# Substitutions in a minibinder against a GxxExxY protein

The target was a GxxExxY protein from an unclassified Sulfurihydrogenibium.

Target sequence: MKLKEQEELIIQKVINEILDSAKVVFQDLGEGWSEAVYQKAMEVELRERGIKYEEQRVLPIYYKDKYVVGEGIPDLIILIELESGKRVHIIIELKTDTDIKEDHKIQTQKYIKALKKSLSSEKDIVYPVGFIINFIKPSKEKLGEEIMELQVDDSMIQWLKVNVEI

Starting binder: VRRNRIRVGDDTYLVLVSRLHDGDELYRNVYARNLNVEPSRYEQVLVKPEDVDDDYAYFEFRGREQRVRL

In silico complex, binder last:
């Protein structure tokens, strides 16, 4: 189903608000938190901006278009209700990784296709563009020389002094 | 996601629950699939905030009142 130019502008405005949400979240929290922490902060931003969203939506995975063999659970699905009565569904995947990777992209593409198969109403539209937002992870290469080792039998534990001005 | 099970007559359903946020309102979508039928499909039931307490979502499914643990 085709979206009108005005409807695409509305969708783009919401996408821009989502990207700004991620910027605000990262500015406040900084790097180094878990994905779950960033998702909870994103949800605060989305709710404060009046953006409707669903978390933990179940996307059936079909074998031979018939047998359910698993369930995909995207991080967030953004819901945009248009004046025409159309409901637009947009997949957002959140990551905390050193980089965005090809398998993240492939998974998102699979989720978009699965979402389309899960919807039956003509008013429900799957946006063909999904988004991966990566709250970048600190590089491991910045440590190393200060990490201490304490031998335990045939193995070791590692320890590190961490200081901060308080 | 919690994978719940409910019984409806002789059938057992796998039930998964999502969280649908509309401003300060928190709905649930209940996704239920009959495990005694092959092939089967998920059915979706929207649950209003007033039908959810701290422990359960309450809904009508196939003519019967049901609840699932959150």
């Amino acid at each position: 189903m085709k979206l009108k130019e005005q409807e695409e502008l509305i969708i783009q405005k919401v996408i821009n608000e989502i990207l700004d949400s991620a910027k605000v979240v990262f500015q406040d929290l900084g790097e180094g938190w878990s994905e779950a922490v960033y998702q909870k902060a994103m949800e605060v931003e989305l709710r404060e901006r009046g953006i409707k969203y669903e978390e933990q939506r179940v996307l059936p995975i079909y074998y031979k278009d018939k047998y359910v063999v698993g369930e995909g659970i995207p991080d967030l699905i953004i819901l945009i209700e248009l004046e025409s009565g159309k409901r637009v569904h947009i997949i957002i995947e959140l990551k905390t990784d050193t980089d965005i990777k090809e398998d993240h992209k492939i998974q998102t593409q699979k989720y978009i296709k699965a979402l389309k198969k899960s919807l039956s109403s003509e008013k429900d539209i799957v946006y063909p563009v999904g988004f991966i937002i990566n709250f970048i992870k600190p590089s491991k290469e910045k440590l190393g020389e200060e990490i201490m080792e304490l031998q335990v039998d045939d193995s070791m534990i590692q320890w590190l002094k961490v200081n901060v001005e308080i | 996601v919690r994978r719940n099970r409910i019984r409806v007559g002789d059938d057992t359903y796998l039930v998964l629950v999502s969280r649908l946020h509309d401003g300060d309102e928190l709905y649930r979508n209940v996704y239920a699939r009959n495990l005694n039928v092959e092939p089967s499909r998920y059915e979706q039931v929207l649950v209003k905030p007033e039908d959810v307490d701290d422990d359960y979502a309450y809904f009508e499914f196939r003519g019967r009142e049901q609840r699932v643990r959150l």

All structures and binding effects described here were predicted by computation, and none was measured.

## The paired strand and the flanking loops

With p.Arg19Leu, predicted binding improved. Position 19, on the binder's second strand, formed a backbone hydrogen bond with target Glu55. Leucine kept that bond and gave up arginine's salt bridge to Glu55, but extended its packing to target Gln56. Binder Glu38 also came to touch target Lys66. Nonpolar coverage was apparently worth more here than the charge pair, and this variant became the current lead.

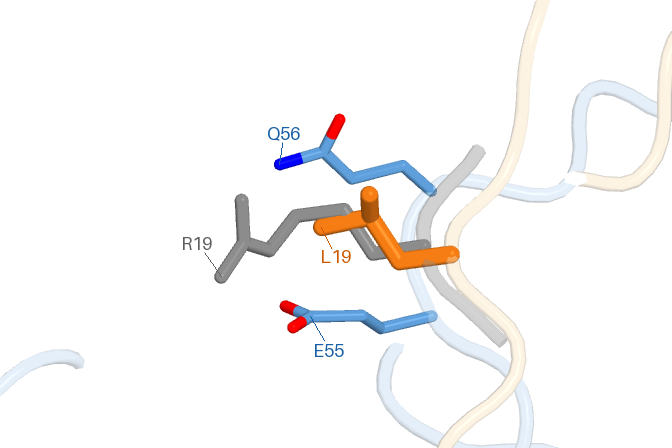
p.Arg19Leu beside target Glu55 and Gln56, with the old side chain in gray, the new one in orange and target residues in blue. Only one of the repeated predictions is pictured each time, with dashes for its possible hydrogen bonds; the description keeps to bonds found in a majority of the models.

The p.Asn29Arg/p.Arg41Trp variant was predicted to reduce affinity sharply. On the binder's third strand, Arg29 replaced a hydrogen bond to target Glu54 with a salt bridge, while binder Tyr31 lost its own hydrogen bond to that glutamate. In the loop, Arg41 had rested against target Tyr62, whereas tryptophan only grazed target Val68. Either substitution could have done the damage, and neither was kept.

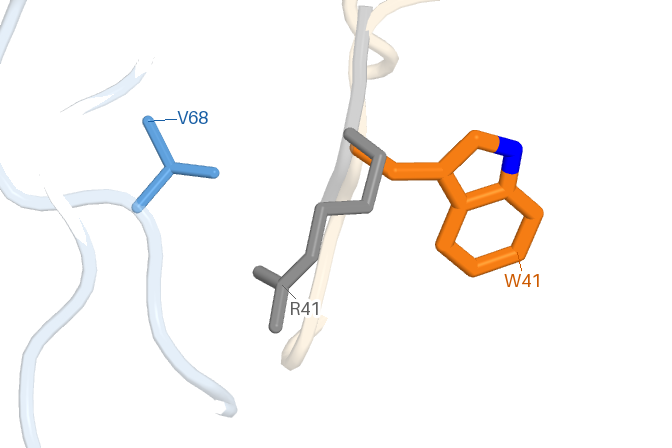
p.Arg41Trp near target Val68, with the old binder superposed on the new pose.

p.Lys48Asp appeared strongly detrimental to predicted binding. Neither residue at this binder loop position made lasting contact with the target, and the only change was added packing between binder Leu20 and target Lys52. The contacts did not explain the result, and Lys48 stayed.

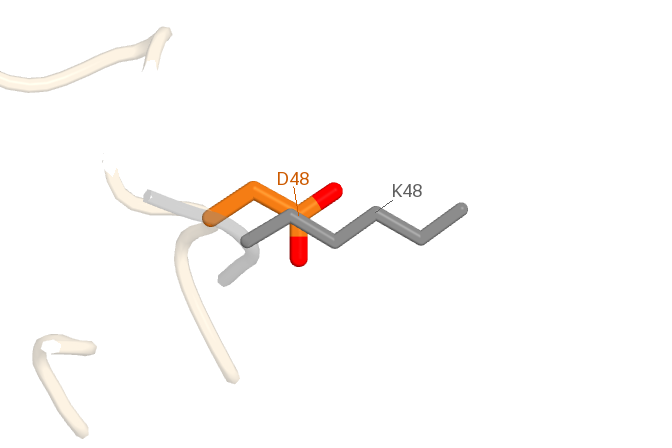
p.Lys48Asp, with no target residue near enough to be drawn.

For p.Glu38Asp, the prediction was reduced binding. Glutamate in this binder loop had lain against target Lys66 and Tyr67, but aspartate reached only Lys66. Since the charge was conserved, the missing methylene group was the likely cause. The current lead kept Glu38.

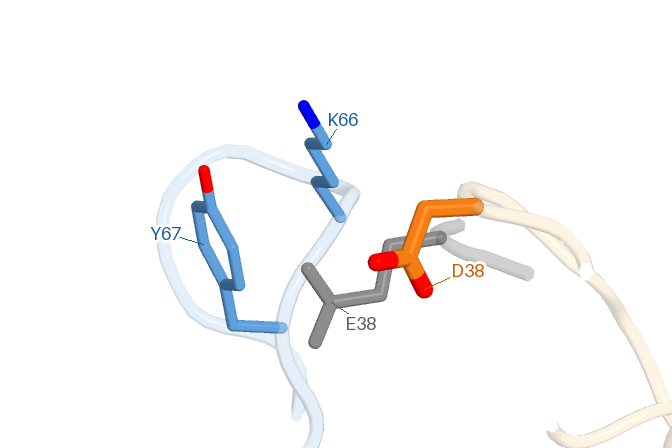
p.Glu38Asp beside target Lys66 and Tyr67.

With p.Leu19Val, modelled binding weakened. Valine preserved the backbone bond and packing with target Glu55 but fell short of Gln56. Although valine generally suits a β-strand, this position seemed to need leucine's longer reach, and Leu19 was retained.

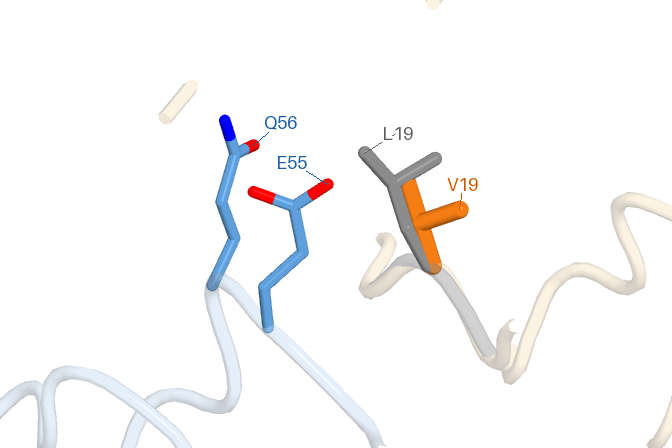
p.Leu19Val beside target Glu55 and Gln56.

In the modelled complex, p.Arg33Trp/p.Pro39Arg was an affinity-reducing change. On the binder's third strand, tryptophan traded arginine's contact with target Val68 for packing on Pro60 and a hydrogen bond to Tyr62. Binder residue 39 moved from target Lys66 to Asp65, and binder Glu38 gained a salt bridge to Lys66 while leaving Tyr67. The new polar contacts evidently did not repay the rearrangement, and both substitutions were dropped.

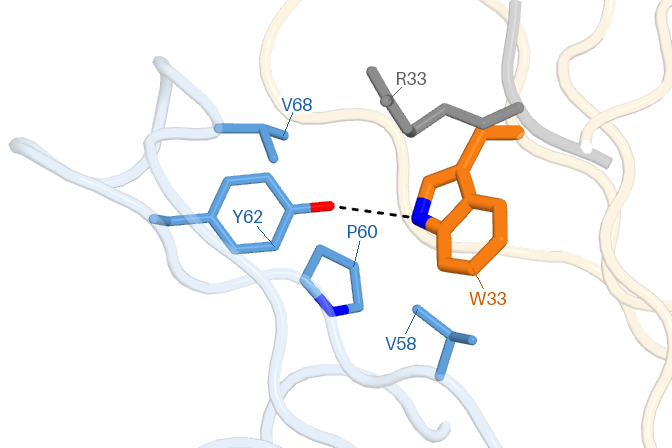
p.Arg33Trp among target Val58, Pro60, Tyr62 and Val68.

p.Leu16Phe/p.Arg33Ser appeared inconsequential for predicted binding. Phenylalanine, on the binder's second strand, kept leucine's contact with target Val58 and also reached Glu71. Serine was too short to maintain Arg33's contact with target Val68. The pair could have been individually neutral or mutually cancelling, and the current lead was unchanged.

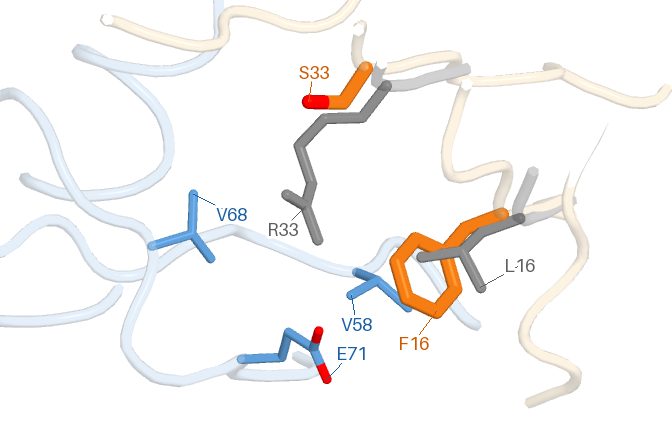
p.Leu16Phe/p.Arg33Ser with target Val58, Val68 and Glu71.

For p.Leu19Lys/p.Asp22Leu, the prediction was a large loss of binding. Binder Lys19 kept the backbone bond to target Glu55, but lost Gln56 and brought its positive charge close to target Lys40. Further along the strand, Leu22 still touched target Lys52 but could not form aspartate's salt bridge. Both electrostatic changes plausibly contributed, and neither was carried forward.

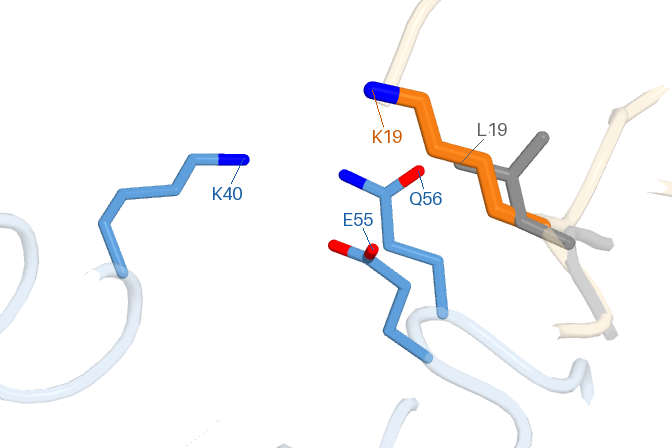
p.Leu19Lys with target Lys40, Glu55 and Gln56.

With p.Pro39Lys, computed binding weakened greatly. Both binder residues packed against target Lys66, so the contacts offered no explanation. A positive side chain beside that lysine, or an altered loop conformation, might have been responsible. The current lead kept proline.

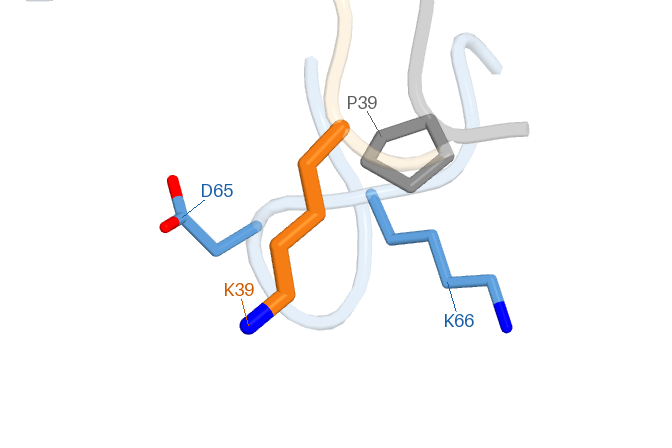
p.Pro39Lys beside target Asp65 and Lys66.

## Around target Glu54 and Val58

The p.Val17Trp variant was an affinity-reducing change in the prediction. Despite its bulk, tryptophan on the binder's second strand only brushed target Gln56, as valine had. Meanwhile, binder Tyr31 lost its hydrogen bonds to target Glu54 and Arg57 and bonded to the Val58 backbone instead. The cost therefore seemed indirect, and Val17 stayed.

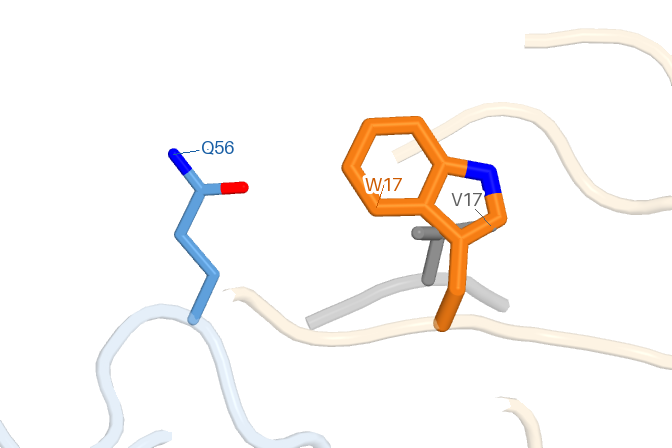
p.Val17Trp near target Gln56.

p.Asn29Asp appeared highly detrimental to modelled binding. The binder's asparagine amide had hydrogen-bonded to target Glu54. Aspartate, similar in shape, offered no donor and set one negative charge against another, while binder Leu20 also lost contact with Glu54. Repulsion together with the lost bond was the likely explanation, and Asn29 was retained.

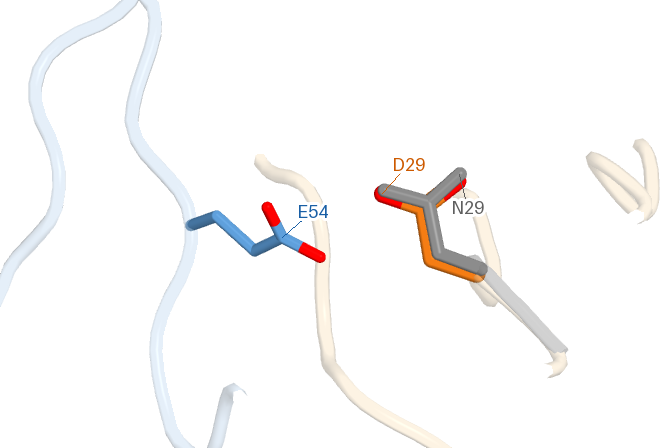
p.Asn29Asp beside target Glu54.

For p.Leu16Phe alone, the prediction was enhanced binding. The ring packed against target Val58 as leucine had, and binder Val1 shifted from Val58 to target Ile73. A broader nonpolar surface probably covered this patch better. The result also suggested that p.Arg33Ser had cancelled a benefit in the earlier pairing. This variant became the current lead.

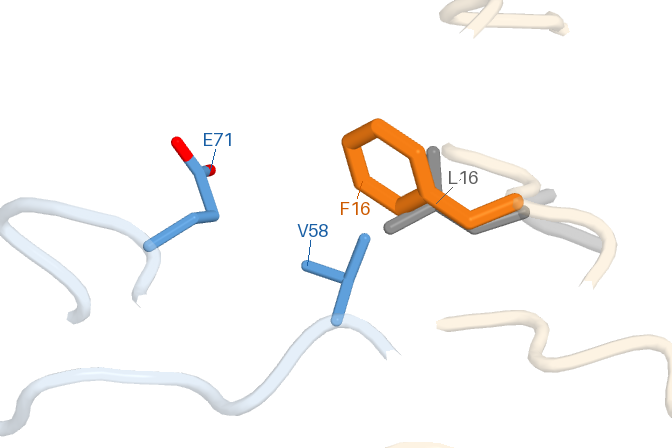
p.Leu16Phe with target Val58 and Glu71.

With p.His21Tyr, predicted binding held steady. The backbone bond from this second-strand position to target Tyr53 survived. Histidine's side-chain hydrogen bonds to target Tyr53 and Glu55 gave way to a bond with the Arg47 backbone and packing against Arg47, Gly50 and Ile51. Binder Ser18, Leu19 and Asp22 lost some packing, so gains and losses seemed to balance. His21 stayed.

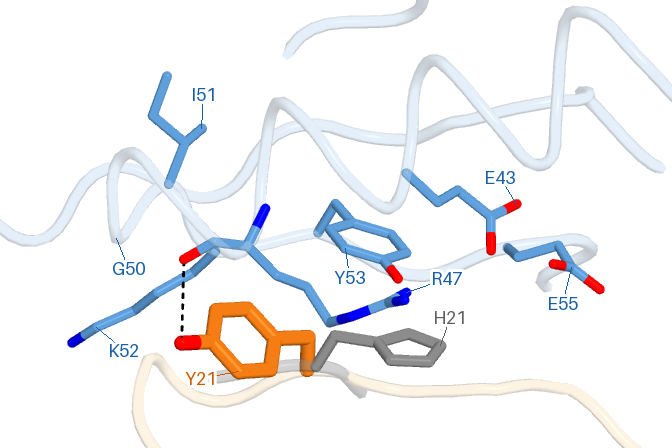
p.His21Tyr among target Glu43, Arg47, Gly50, Ile51, Lys52, Tyr53 and Glu55.

In the modelled complex, p.Phe16His reduced affinity. Histidine still touched target Val58, and binder Arg33 and Tyr42 gained polar contacts with target Glu71, although binder Arg41 lost a hydrogen bond to the backbone of target Lys117. A smaller, more polar ring was presumably a poorer partner for valine. The current lead kept Phe16.

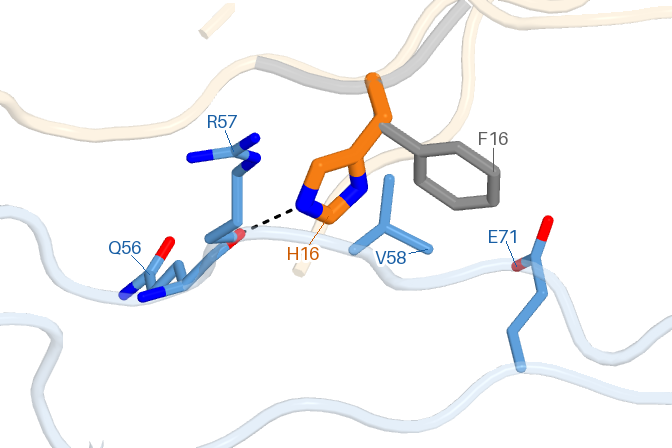
p.Phe16His with target Gln56, Arg57, Val58 and Glu71.

## The interface rim and the central strands

p.Gly23Ala appeared inconsequential for computed binding. This binder loop residue made only glancing contact with target Arg47, with or without the methyl group. The position seemed to tolerate a small addition without profiting from it, and glycine was retained.

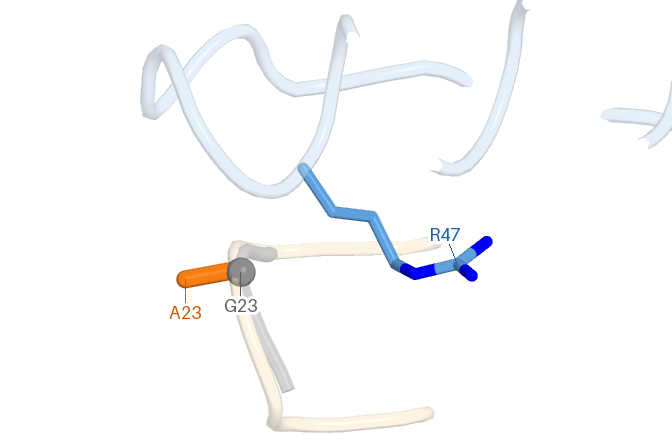
p.Gly23Ala near target Arg47.

For p.Leu20Phe/p.Pro39Gly, the prediction was enhanced binding. On the binder's second strand, phenylalanine kept leucine's contacts with target Lys52 and Glu54 and added Tyr53 and Leu79. In the loop, Gly39 replaced proline's packing on target Lys66 with a backbone hydrogen bond to it; glycine is flexible and has the amide hydrogen that proline lacks. Binder Glu38 gained a salt bridge to Lys66 but left Tyr67. Neither substitution was tested alone, so the credit could not be divided, and both entered the current lead.

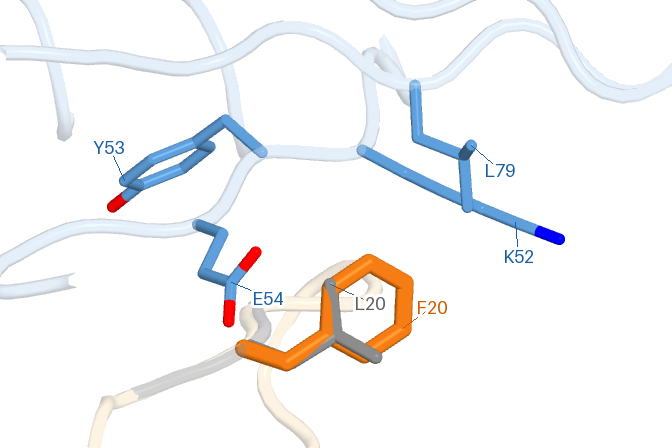
p.Leu20Phe among target Lys52, Tyr53, Glu54 and Leu79.

With p.Arg33Phe, predicted binding weakened. Like tryptophan before it, the ring settled on target Pro60 and abandoned Val68. Binder Arg41 also lost its hydrogen bond to the backbone of target Asp65. Arginine's long, flexible chain seemed better suited to reaching Val68, and it was kept.

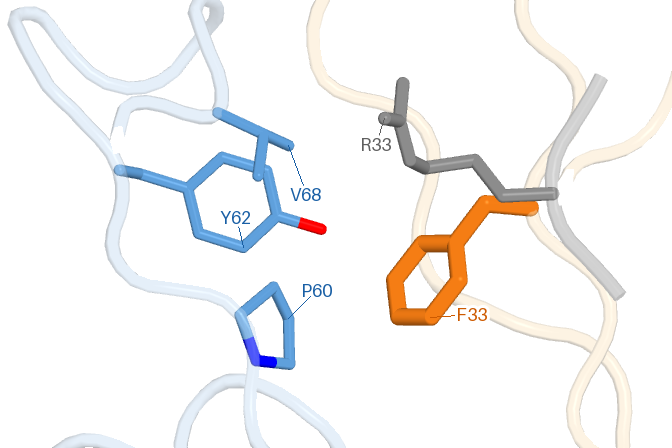
p.Arg33Phe with target Pro60, Tyr62 and Val68.

The p.Phe20Tyr/p.Arg41Pro variant was computed to reduce affinity. Binder Tyr20 retained target Lys52 and Leu79 but lost Tyr53 and Glu54. Pro41 scarcely reached target Tyr62 and lacked arginine's bond to the Asp65 backbone, and the salt bridge from binder Glu38 to target Lys66 disappeared. Either the added hydroxyl or the constrained loop could have been at fault, and both substitutions were dropped.

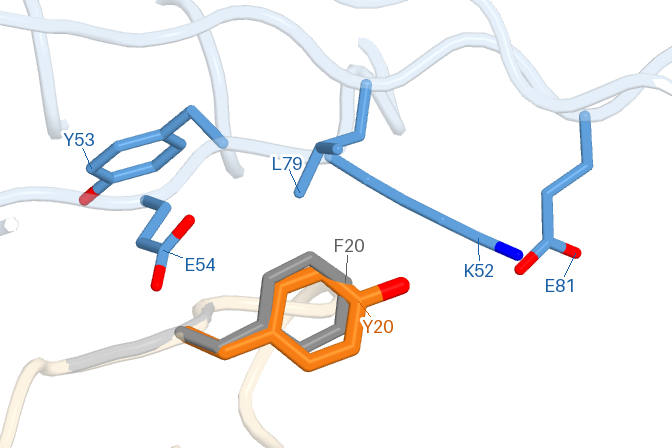
p.Phe20Tyr among target Lys52, Tyr53, Glu54, Leu79 and Glu81.

p.Ser18Ile/p.Tyr31Phe appeared severely detrimental to predicted binding. Each substitution removed a hydroxyl from one of the binder's strands. Ser18 had hydrogen-bonded to target Glu54, and Tyr31 to Glu54 and Arg57. The replacements still packed there, with Ile18 also reaching target Gln56, but those bonds were gone. Covering charged groups while removing their partners was probably costly, although the individual effects were not separated. Neither substitution was kept.

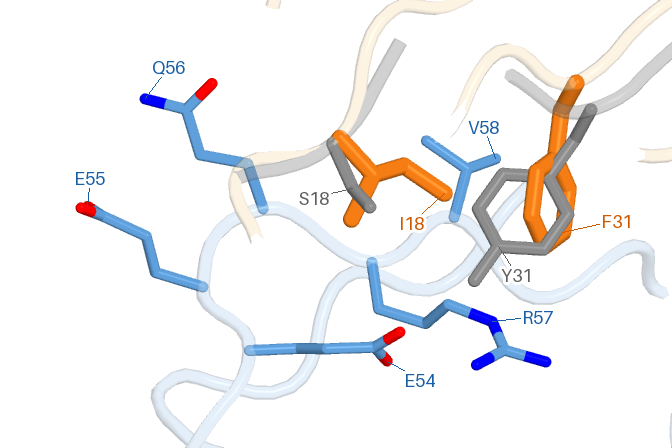
p.Ser18Ile/p.Tyr31Phe with target Glu54, Glu55, Gln56, Arg57 and Val58.

## What the target wanted from a binder

The best design overall carried p.Leu16Phe/p.Arg19Leu/p.Leu20Phe/p.Pro39Gly. It was predicted to bind far better than the starting binder, with a confidently modelled interface.

Final binder: VRRNRIRVGDDTYLVFVSLFHDGDELYRNVYARNLNVEGSRYEQVLVKPEDVDDDYAYFEFRGREQRVRL

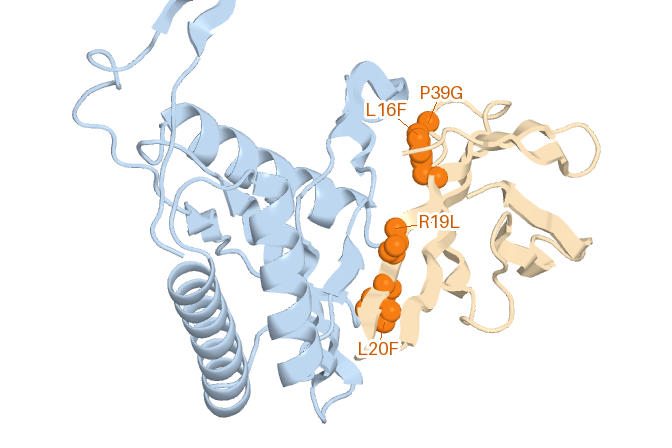
The whole final complex, with the target in pale blue, the binder in pale orange and side chains that differ from the start as orange spheres.

The predictions favored a binder strand paired through the backbones of residues 19 and 21 with target Glu55 and Tyr53, carrying sizeable nonpolar side chains. These were Phe16 over target Val58 and Leu19 reaching target Gln56, along with Phe20 against target Tyr53 and Leu79, which was introduced only together with Gly39. Histidine and tyrosine served about equally at binder position 21.

Around target Glu54, the predictions favored neutral hydrogen-bond donors: binder Ser18, Asn29 and Tyr31. Binder Asp22 supplied a complementary charge for target Lys52. At the target's Tyr62–Val68 segment, the preferred arrangement combined long binder side chains at Arg33, Glu38 and Arg41 with Gly39 bonded to the backbone of target Lys66.

The predictions argued against placing like charges near target Glu54, Lys40 or Lys66, stripping the hydroxyls around Glu54, and shortening binder residues 19 or 38. They also disfavored tryptophan at binder position 17, aromatic rings at 33 and aspartate at 48, even though that last position made no lasting contact with the target.